Scientist: The target is a 3'-5' exonuclease from Escherichia coli: MNHLMIDTETLGTGPDAAIFAIGAVFFDPFTGKLGKQFEKLIDPEDSERNGGTVNAATAIWWAGQSVEARACLRNAEGTELAAVTEFLAFISRNMHDESPGKALTVWCKGASFDFPILKSAITRTVGEKSIPWCYWDERCARPLIDMA

The starting minibinder is: SSARRRKGMRAAMIAILLLVVLHFNLRGHKGRAPKILSVDVKEDDDGNYTFTVKAENVDPEAFEAAMEKFRRAFEEYLRDSGDDDSDFRRRFR

Computed backbone of the complex, before any changes:
């Protein structure tokens, strides 16, 4: 499988926002088959120490959310470097084992900032050259919804 | 005990996965392109999932086939996740 759906949880809305979770799942959009899944929590203070930005309005928004919605934030621990390293290894292993010679296509859930935010986190920890996709491999799912 | 976000996919991500699968599998009807108006996924307390899709101009046979493909794939995913001893808590849906 060479299609990856990604998701991040952040404490900001800017392209360099601090993150506290990375989620991803490989899938086949033509058959609907779901592949390997990845999830890692990150201490947002560590993300901020690496240069991630915290937006006060976003933090206030999280404070207003339900206990279940905040669970990842409450339980977030570990370093951004470790999470990014594991995420990239997860991608590399799947592409080697399941999709040899195929390009990776990445999808986001429609949040306008998932790709810049994730790329910023990769860049500030392991370096820009470690990003395993090009901008033309990026897909946003939100435009697939028509407004009637 | 303390409640935690269980492992497995969030309903929002499942909805987006279904949306993308529908985009590639739906056919139009009477020369009009298919339109997907909404996709919603809810998990109840018993672990059952309800998928709600609103669409226009869709071939009903293609719609039924696409939904059945996704349903089978999702059930297989849930079964395999339960068997794999996932790293951050099991969720059965």
């Amino acid at each position: 499988m060479n299609h990856l759906m990604i998701d991040t949880e952040t404490l900001g809305t800017g392209p360099d926002a601090a993150i506290f979770a990375i989620g991803a799942v490989f899938f086949d959009p033509f058959t609907g088959k779901l592949g390997k899944q990845f999830e890692k929590l990150i201490d947002p203070e560590d993300s901020e120490r690496n240069g991630g930005t915290v937006n006060a309005a976003t933090a206030i928004w999280w404070a207003g959310q339900s206990v279940e919605a905040r669970a990842c934030l409450r339980n977030a621990e570990g370093t951004e470097l470790a999470a990014v390293t594991e995420f990239l290894a997860f991608i590399s292993r799947n592409m080697h084992d399941e999709s040899p010679g195929k390009a990776l296509t990445v999808w986001c859930k429609g949040a306008s900032f998932d790709f810049p935010i994730l790329k910023s986190a990769i860049t500030r920890t392991v370096g820009e050259k470690s990003i395993p996709w090009c901008y033309w491999d990026e897909r946003c799912a939100r435009p697939l919804i028509d407004m009637a | 005990s303390s409640a935690r976000r269980r492992k497995g996919m969030r309903a929002a991500m499942i909805a987006i996965l279904l949306l993308v699968v529908l985009h590639f599998n739906l056919r139009g009807h009477k020369g009009r392109a298919p339109k997907i108006l909404s996709v919603d996924v809810k998990e109840d307390d018993d672990g059952n999932y309800t998928f709600t899709v609103k669409a226009e101009n869709v071939d009903p046979e293609a719609f039924e086939a696409a939904m059945e493909k996704f349903r089978r794939a999702f059930e297989e995913y849930l079964r395999d996740s339960g068997d794999d001893d996932s790293d951050f808590r099991r969720r059965f849906r």

Where do they meet?

Colleague: The binder's first helix lies across target strand residues Met5, Val25, Phe27 and Trp107, reaching the loop at Pro29 and Phe30. A binder strand runs beside target Asp146, and the second helix meets target Thr31, Leu34 and Gln37. Every structure and outcome here is a prediction, unchecked by experiment. Each candidate is compared with the template, the best design so far.

Scientist: True or false: phenylalanine 24 to serine, valine 39 to methionine and phenylalanine 74 to tryptophan would favor binding.

Colleague: False; predicted binding is far weaker. Binder Phe24, on the first helix, rests against target Pro29, Phe30 and Trp107. Serine no longer reaches Trp107, and that lost aromatic contact may outweigh binder Trp74 settling against target Leu34.

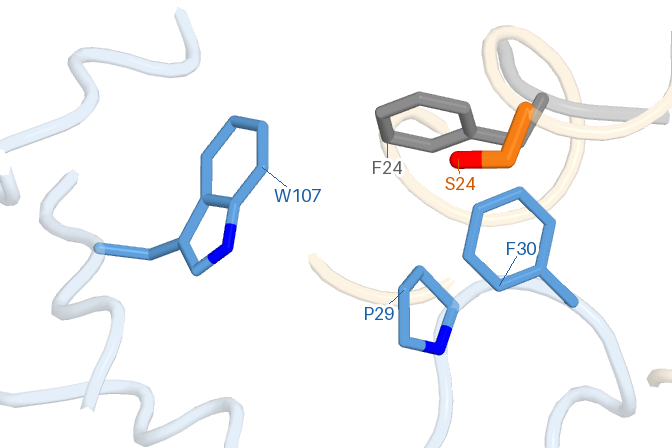
Phenylalanine 24 to serine, with the old side chain gray, the new one orange, and target Pro29, Phe30 and Trp107 blue. Only one of the repeated predictions is pictured each time, with dashes for its possible hydrogen bonds; only those that persist from model to model count as bonds in the text.

Scientist: Is binding preserved, improved or reduced following isoleucine 16 to lysine, valine 20 to threonine and phenylalanine 24 to glycine?

Colleague: Sharply reduced in the prediction, with no reliable placement of the binder. All three normally face the target, Val20 touching target Phe27 and Trp107. Making that face so much less hydrophobic is a plausible cause.

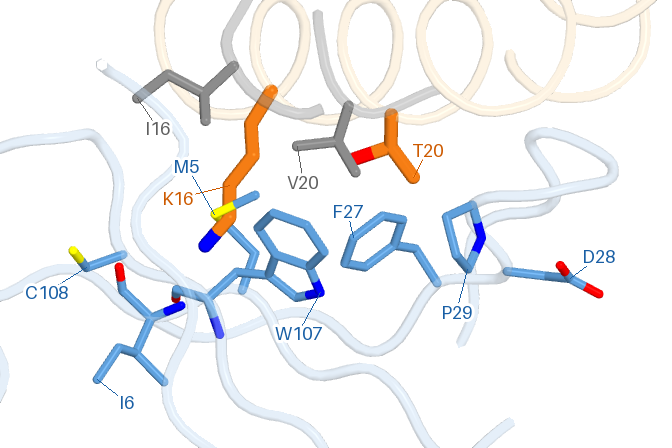
Valine 20 to threonine and isoleucine 16 to lysine, overlaid on the template's pose near target Met5, Phe27 and Trp107.

Scientist: Should phenylalanine 24 to valine, isoleucine 36 to tryptophan and leucine 37 to lysine go into affinity maturation?

Colleague: No; they are predicted to undermine binding. On the binder's strand, Trp36 adds contact with target Leu144 and Lys37 forms a salt bridge with target Asp146. But binder Val24 misses target Trp107, suggesting that hydrophobicity without reach is insufficient.

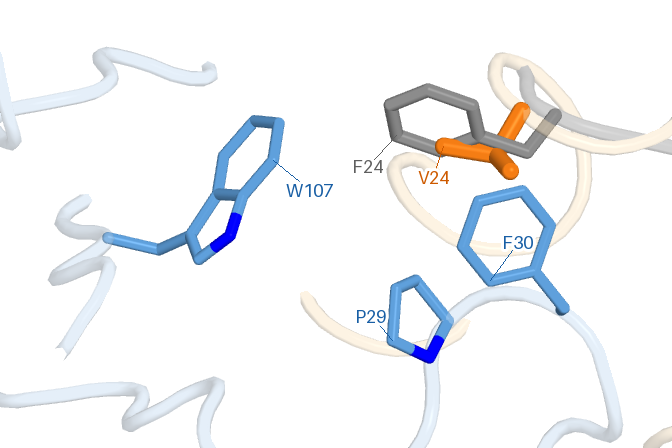
Phenylalanine 24 to valine beside target Pro29, Phe30 and Trp107.

Scientist: Predict the effect on complex formation of isoleucine 36 to arginine, valine 39 to isoleucine and phenylalanine 88 to lysine.

Colleague: It is predicted to be strongly disfavored. Binder Ile36 shares a backbone hydrogen bond with target Asp146; arginine loses it and touches target Ala148 instead. The other two positions have little target contact, so a displaced strand may be responsible.

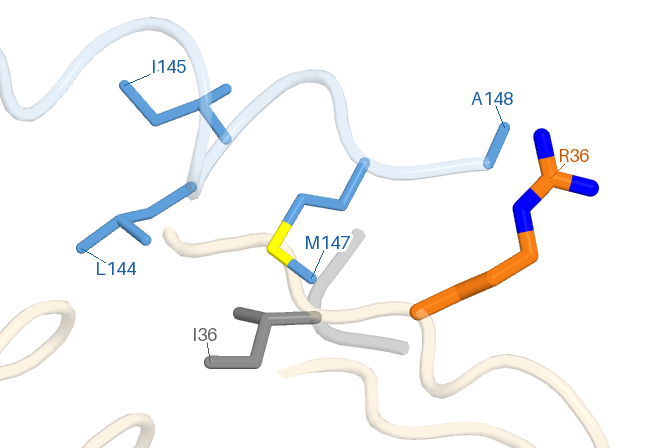
Isoleucine 36 to arginine near target Leu144, Ile145, Met147 and Ala148.

Scientist: Could you say whether arginine 10 to asparagine, valine 20 to glutamate and leucine 37 to tyrosine are favorable?

Colleague: Very unfavorable for predicted binding, with no dependable pose. Asparagine lacks the charge for binder Arg10's salt bridges with target Asp7 and Glu9. Glutamate would also bury a charge against target Phe27 and Trp107, which is usually costly.

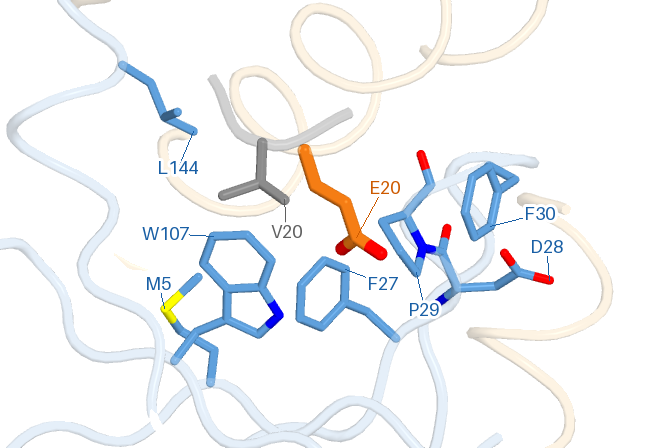
Valine 20 to glutamate, overlaid on the template's pose near target Phe27 and Trp107.

Scientist: If we swap arginine 5 to methionine, phenylalanine 24 to tryptophan and leucine 37 to phenylalanine, does the binder hold on differently?

Colleague: Yes, its modelled hold is much weaker. Binder Met5 gains target Glu39 and binder Phe37 gains target Met147, but binder Trp24 trades target Trp107 for His3. A larger ring apparently fits that spot no better than a smaller side chain.

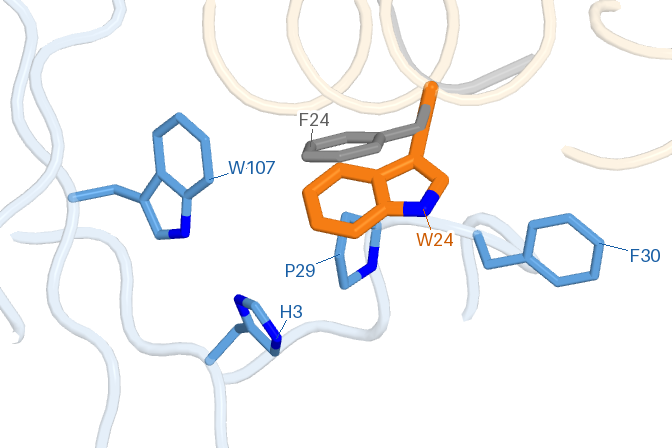
Phenylalanine 24 to tryptophan among target His3, Pro29, Phe30 and Trp107.

Scientist: True or false: leucine 19 to isoleucine, leucine 37 to valine and serine 38 to phenylalanine would favor binding.

Colleague: False; they are expected to disfavor it. Binder Ile19 keeps target Leu144 and Ile145 but loses Ala141. On the binder's strand, the shorter Val37 gives up target Asp146 and Ala148, and Phe38 finds no lasting partner to compensate.

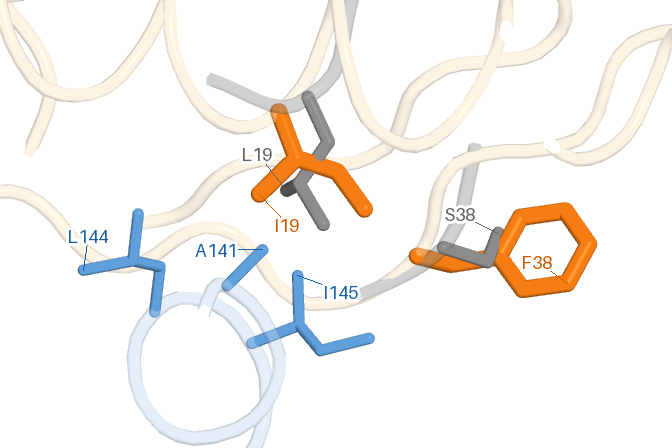
Leucine 19 to isoleucine and serine 38 to phenylalanine, with target Ala141, Leu144 and Ile145.

Scientist: What becomes of binding after phenylalanine 24 to isoleucine, leucine 37 to glutamate and phenylalanine 70 to tyrosine?

Colleague: It is predicted to fall steeply, and the pose is too uncertain to read contacts. The binder loses its ring at 24, and its Glu37 could repel target Asp146.

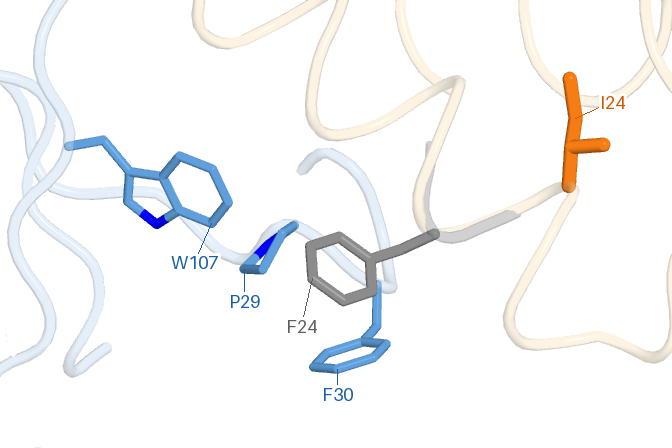
Phenylalanine 24 to isoleucine, overlaid on the template's pose beside target Pro29, Phe30 and Trp107.

Scientist: Are alanine 3 to leucine, arginine 5 to glutamine and leucine 17 to phenylalanine worth taking into maturation?

Colleague: No; they seem to undermine predicted binding badly. The first two sit in a binder loop without stable target contact. Binder Leu17 lies against target Met5, Val25, Phe27 and Leu34; phenylalanine exchanges Val25 for Gly32, and the binder moves. The ring may be too bulky there.

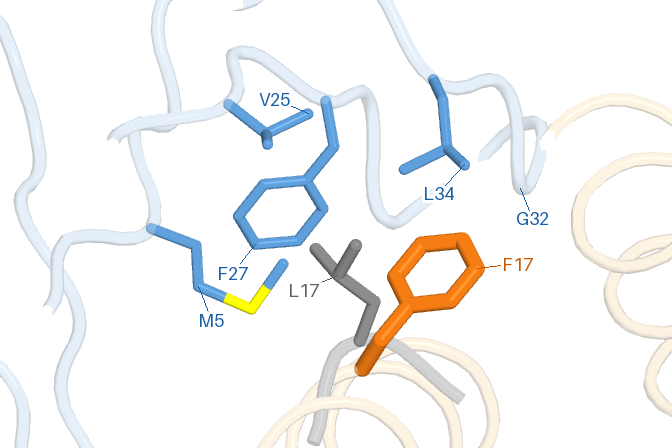
Leucine 17 to phenylalanine among target Met5, Val25, Phe27, Gly32 and Leu34.

Scientist: How should the complex fare with asparagine 25 to phenylalanine, leucine 37 to phenylalanine and lysine 69 to glutamine?

Colleague: Its formation is predicted to be heavily disfavored. Binder Asn25 hydrogen-bonds to the backbone of target Pro29 and Phe30, which a phenylalanine side chain cannot do. Binder Gln69 bonds to target Thr31 instead of Phe30, and binder Phe37 adds target Met147, apparently without making up the loss.

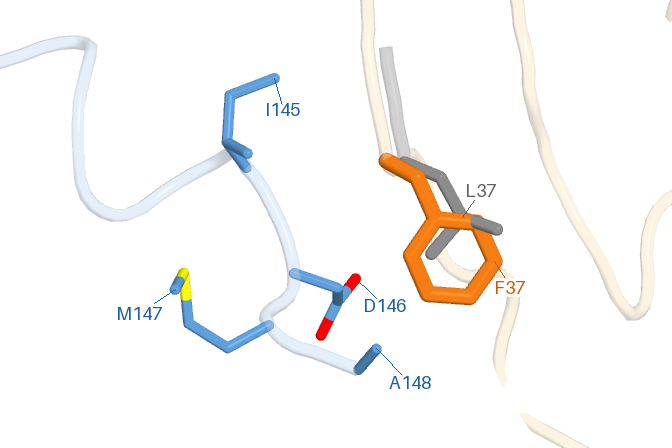
Leucine 37 to phenylalanine beside target Ile145, Asp146, Met147 and Ala148.

Scientist: Is it favorable to change alanine 12 to arginine, leucine 17 to threonine and valine 21 to isoleucine?

Colleague: Yes, predicted binding improves, and this becomes the template. Binder Ala12 had no stable contact; arginine pairs with the acidic target Asp7 and Glu9, while binder Arg10 loses Glu9. Binder Thr17 retains only target Phe27, which binder Ile21 now reaches in place of Pro29. The pose shifts, bringing binder Met9 onto target Asp7 and Ala21. Better charge pairing and a reseated helix may both contribute.

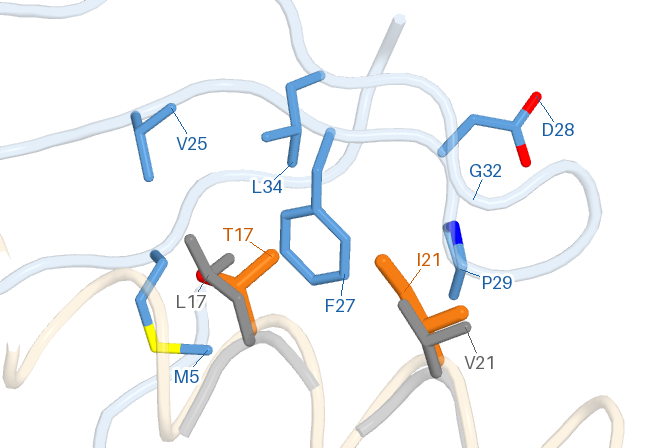
Leucine 17 to threonine and valine 21 to isoleucine near target Val25, Phe27, Pro29 and Gly32.

Scientist: Does the hold change with arginine 5 to lysine, asparagine 25 to threonine and phenylalanine 74 to glycine?

Colleague: Yes, it is predicted to loosen. Binder Thr25 touches target Phe30 but lacks asparagine's hydrogen bond to target Pro29. Glycine leaves target Leu34 almost untouched and may destabilize the binder's second helix. Binder position 5 had little contact to lose.

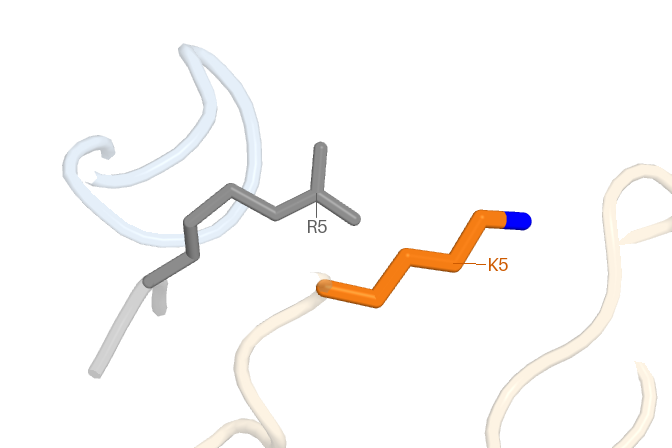
Arginine 5 to lysine, with the old binder overlaid on the new pose and no target residue close enough to draw.

Scientist: True or false: serine 2 to glutamate, aspartate 84 to serine and aspartate 87 to serine would favor binding.

Colleague: False; predicted binding is about the same, so the template stays. All three lie in binder loops that at most graze the target, before or after.

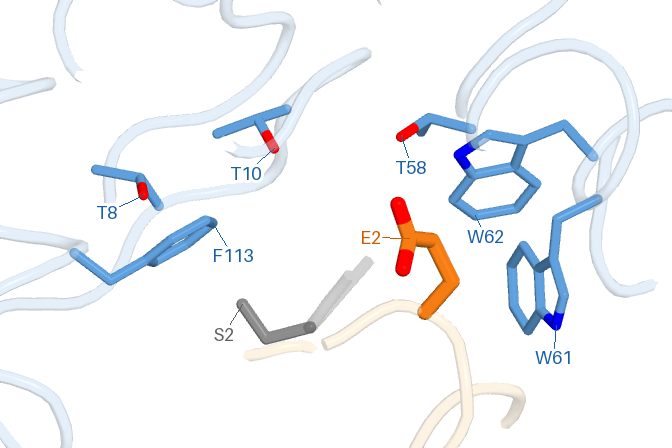
Serine 2 to glutamate, with target Thr8, Thr10, Trp61, Trp62 and Phe113.

Scientist: Do arginine 5 to tyrosine, leucine 19 to glycine and alanine 73 to valine preserve, improve or reduce binding?

Colleague: They are predicted to preserve it, and are not carried forward. Binder Tyr5 hydrogen-bonds to target Glu9 and nestles against Trp62 and Cys72, while binder Val73 reaches target Leu34. But glycine gives up nearly all of Leu19's contacts, and the shifted binder loses its backbone bond to target Asp146. Gains and losses may cancel.

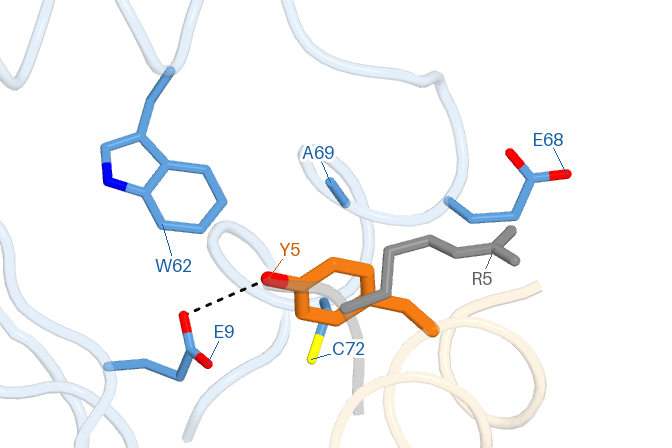
Arginine 5 to tyrosine among target Glu9, Trp62, Glu68, Ala69 and Cys72.

Scientist: Should maturation include isoleucine 14 to valine, tyrosine 77 to leucine and phenylalanine 88 to leucine?

Colleague: Optional; predicted binding seems unaffected, and the template stands. Binder positions 14 and 88 only brushed the target. Binder Leu77 keeps target Leu34 but loses Val25, Gly35 and the hydrogen bond to Gln37, so those contacts appear dispensable.

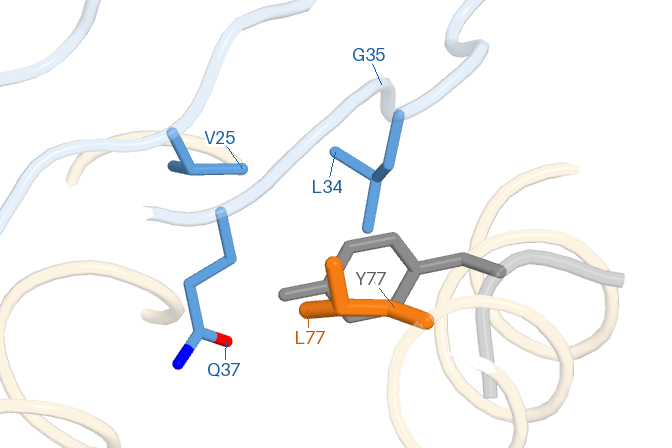
Tyrosine 77 to leucine beside target Val25, Leu34, Gly35 and Gln37.

Scientist: Predict the outcome of alanine 3 to leucine, arginine 5 to glutamate and arginine 10 to phenylalanine.

Colleague: Complex formation is predicted to be unaffected, so we keep the template. None of these positions makes firm target contact. Binder Arg10 is probably expendable now that binder Arg12 pairs with target Asp7 and Glu9.

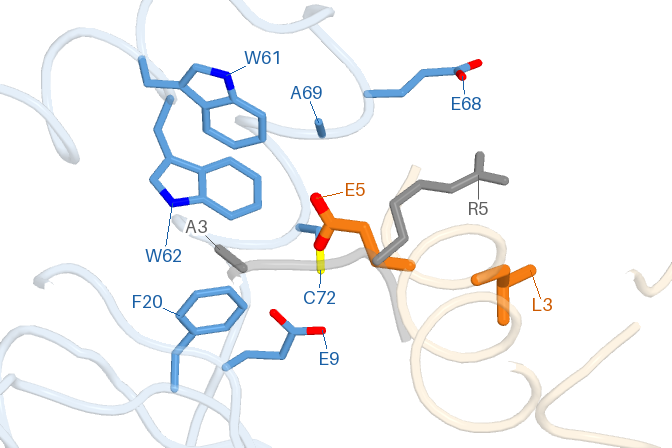
Arginine 5 to glutamate and alanine 3 to leucine near target Glu9, Trp62, Ala69 and Cys72.

Scientist: Would you call arginine 4 to methionine, valine 20 to tyrosine and alanine 73 to glycine favorable?

Colleague: No, predicted binding is far worse, with no trustworthy pose. Of these binder residues, only Val20 was firmly engaged, against target Phe27 and Trp107. Tyrosine may overfill that space, though glycine could also weaken the second helix.

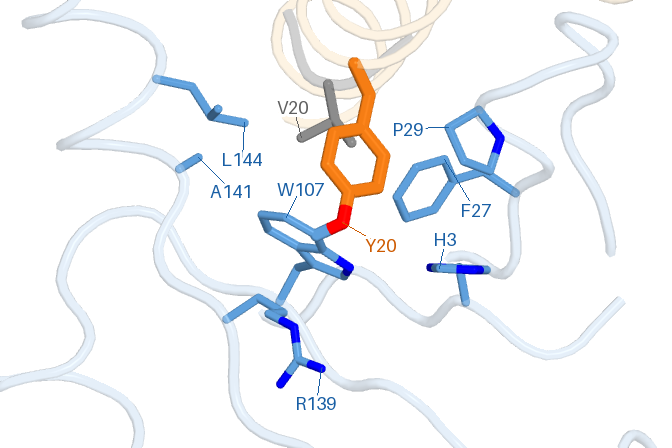
Valine 20 to tyrosine, with target Phe27, Pro29, Trp107 and Leu144.

Scientist: If we swap isoleucine 16 to asparagine, lysine 69 to isoleucine and phenylalanine 70 to leucine, is the hold any different?

Colleague: Yes, it is predicted to hold better, and all three substitutions are kept. Binder Asn16 still meets target Met5 and Lys109, while Ile69 and Leu70 largely let go of target Thr31 and Leu34. Those contacts alone don't explain the gain. The pose shifts, however: binder Arg12 bonds to the backbone of target Thr8, and binder Met13 gains target Met5 and Val25. The first helix may simply sit better.

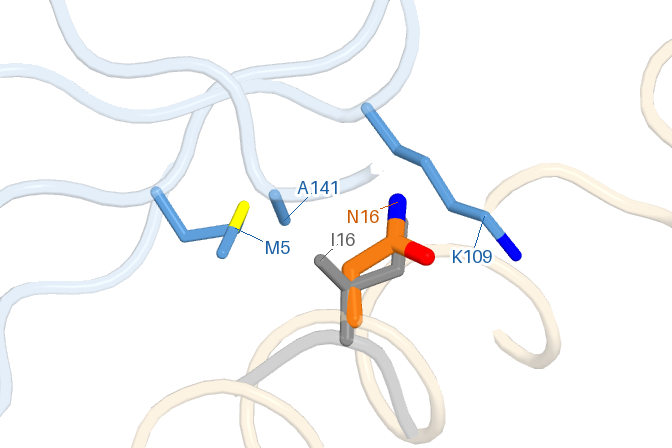
Isoleucine 16 to asparagine near target Met5, Lys109 and Ala141.

Scientist: Which design is best overall?

Colleague: That one, predicted to bind far better than the start, with a confidently modelled interface: SSARRRKGMRARMIANTLLVILHFNLRGHKGRAPKILSVDVKEDDDGNYTFTVKAENVDPEAFEAAMEILRRAFEEYLRDSGDDDSDFRRRFR

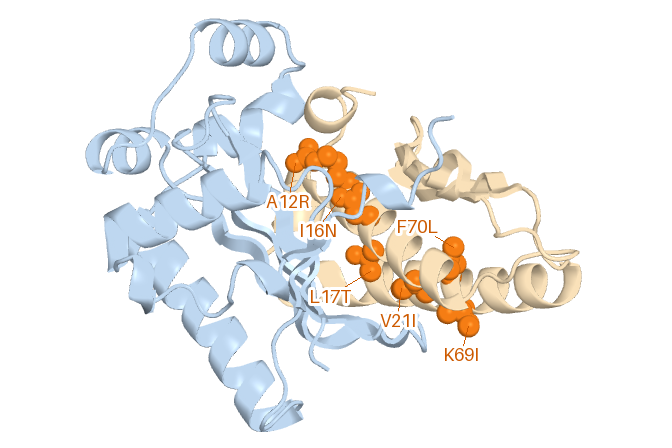
The final complex, target pale blue and binder pale orange, with side chains that differ from the start as orange spheres.

Scientist: What does this target want from a binder?

Colleague: The predictions favor an interface carried by the first helix, though grouped substitutions make every single-residue lesson an inference. Binder Met9 and Met13 spread flexible hydrophobic side chains over the target's strands, and positive Arg12 meets target Asp7 and Glu9. Compact, nonpolar binder Val20 sits on target Phe27 and Trp107, and binder Phe24 spans target Pro29, Phe30 and Trp107. Binder Asn25 supplies hydrogen bonds to that loop's backbone, while binder Ile36 pairs with target Asp146. Threonine at 17, isoleucine at 21 and asparagine at 16 all suit the binder's final pose.

The predictions argue against polar, charged or bulky replacements at binder position 20, a large ring at 17, and replacing Phe24 or Asn25. Every candidate that alters binder Leu37 also fares worse, so leucine is the safer choice there.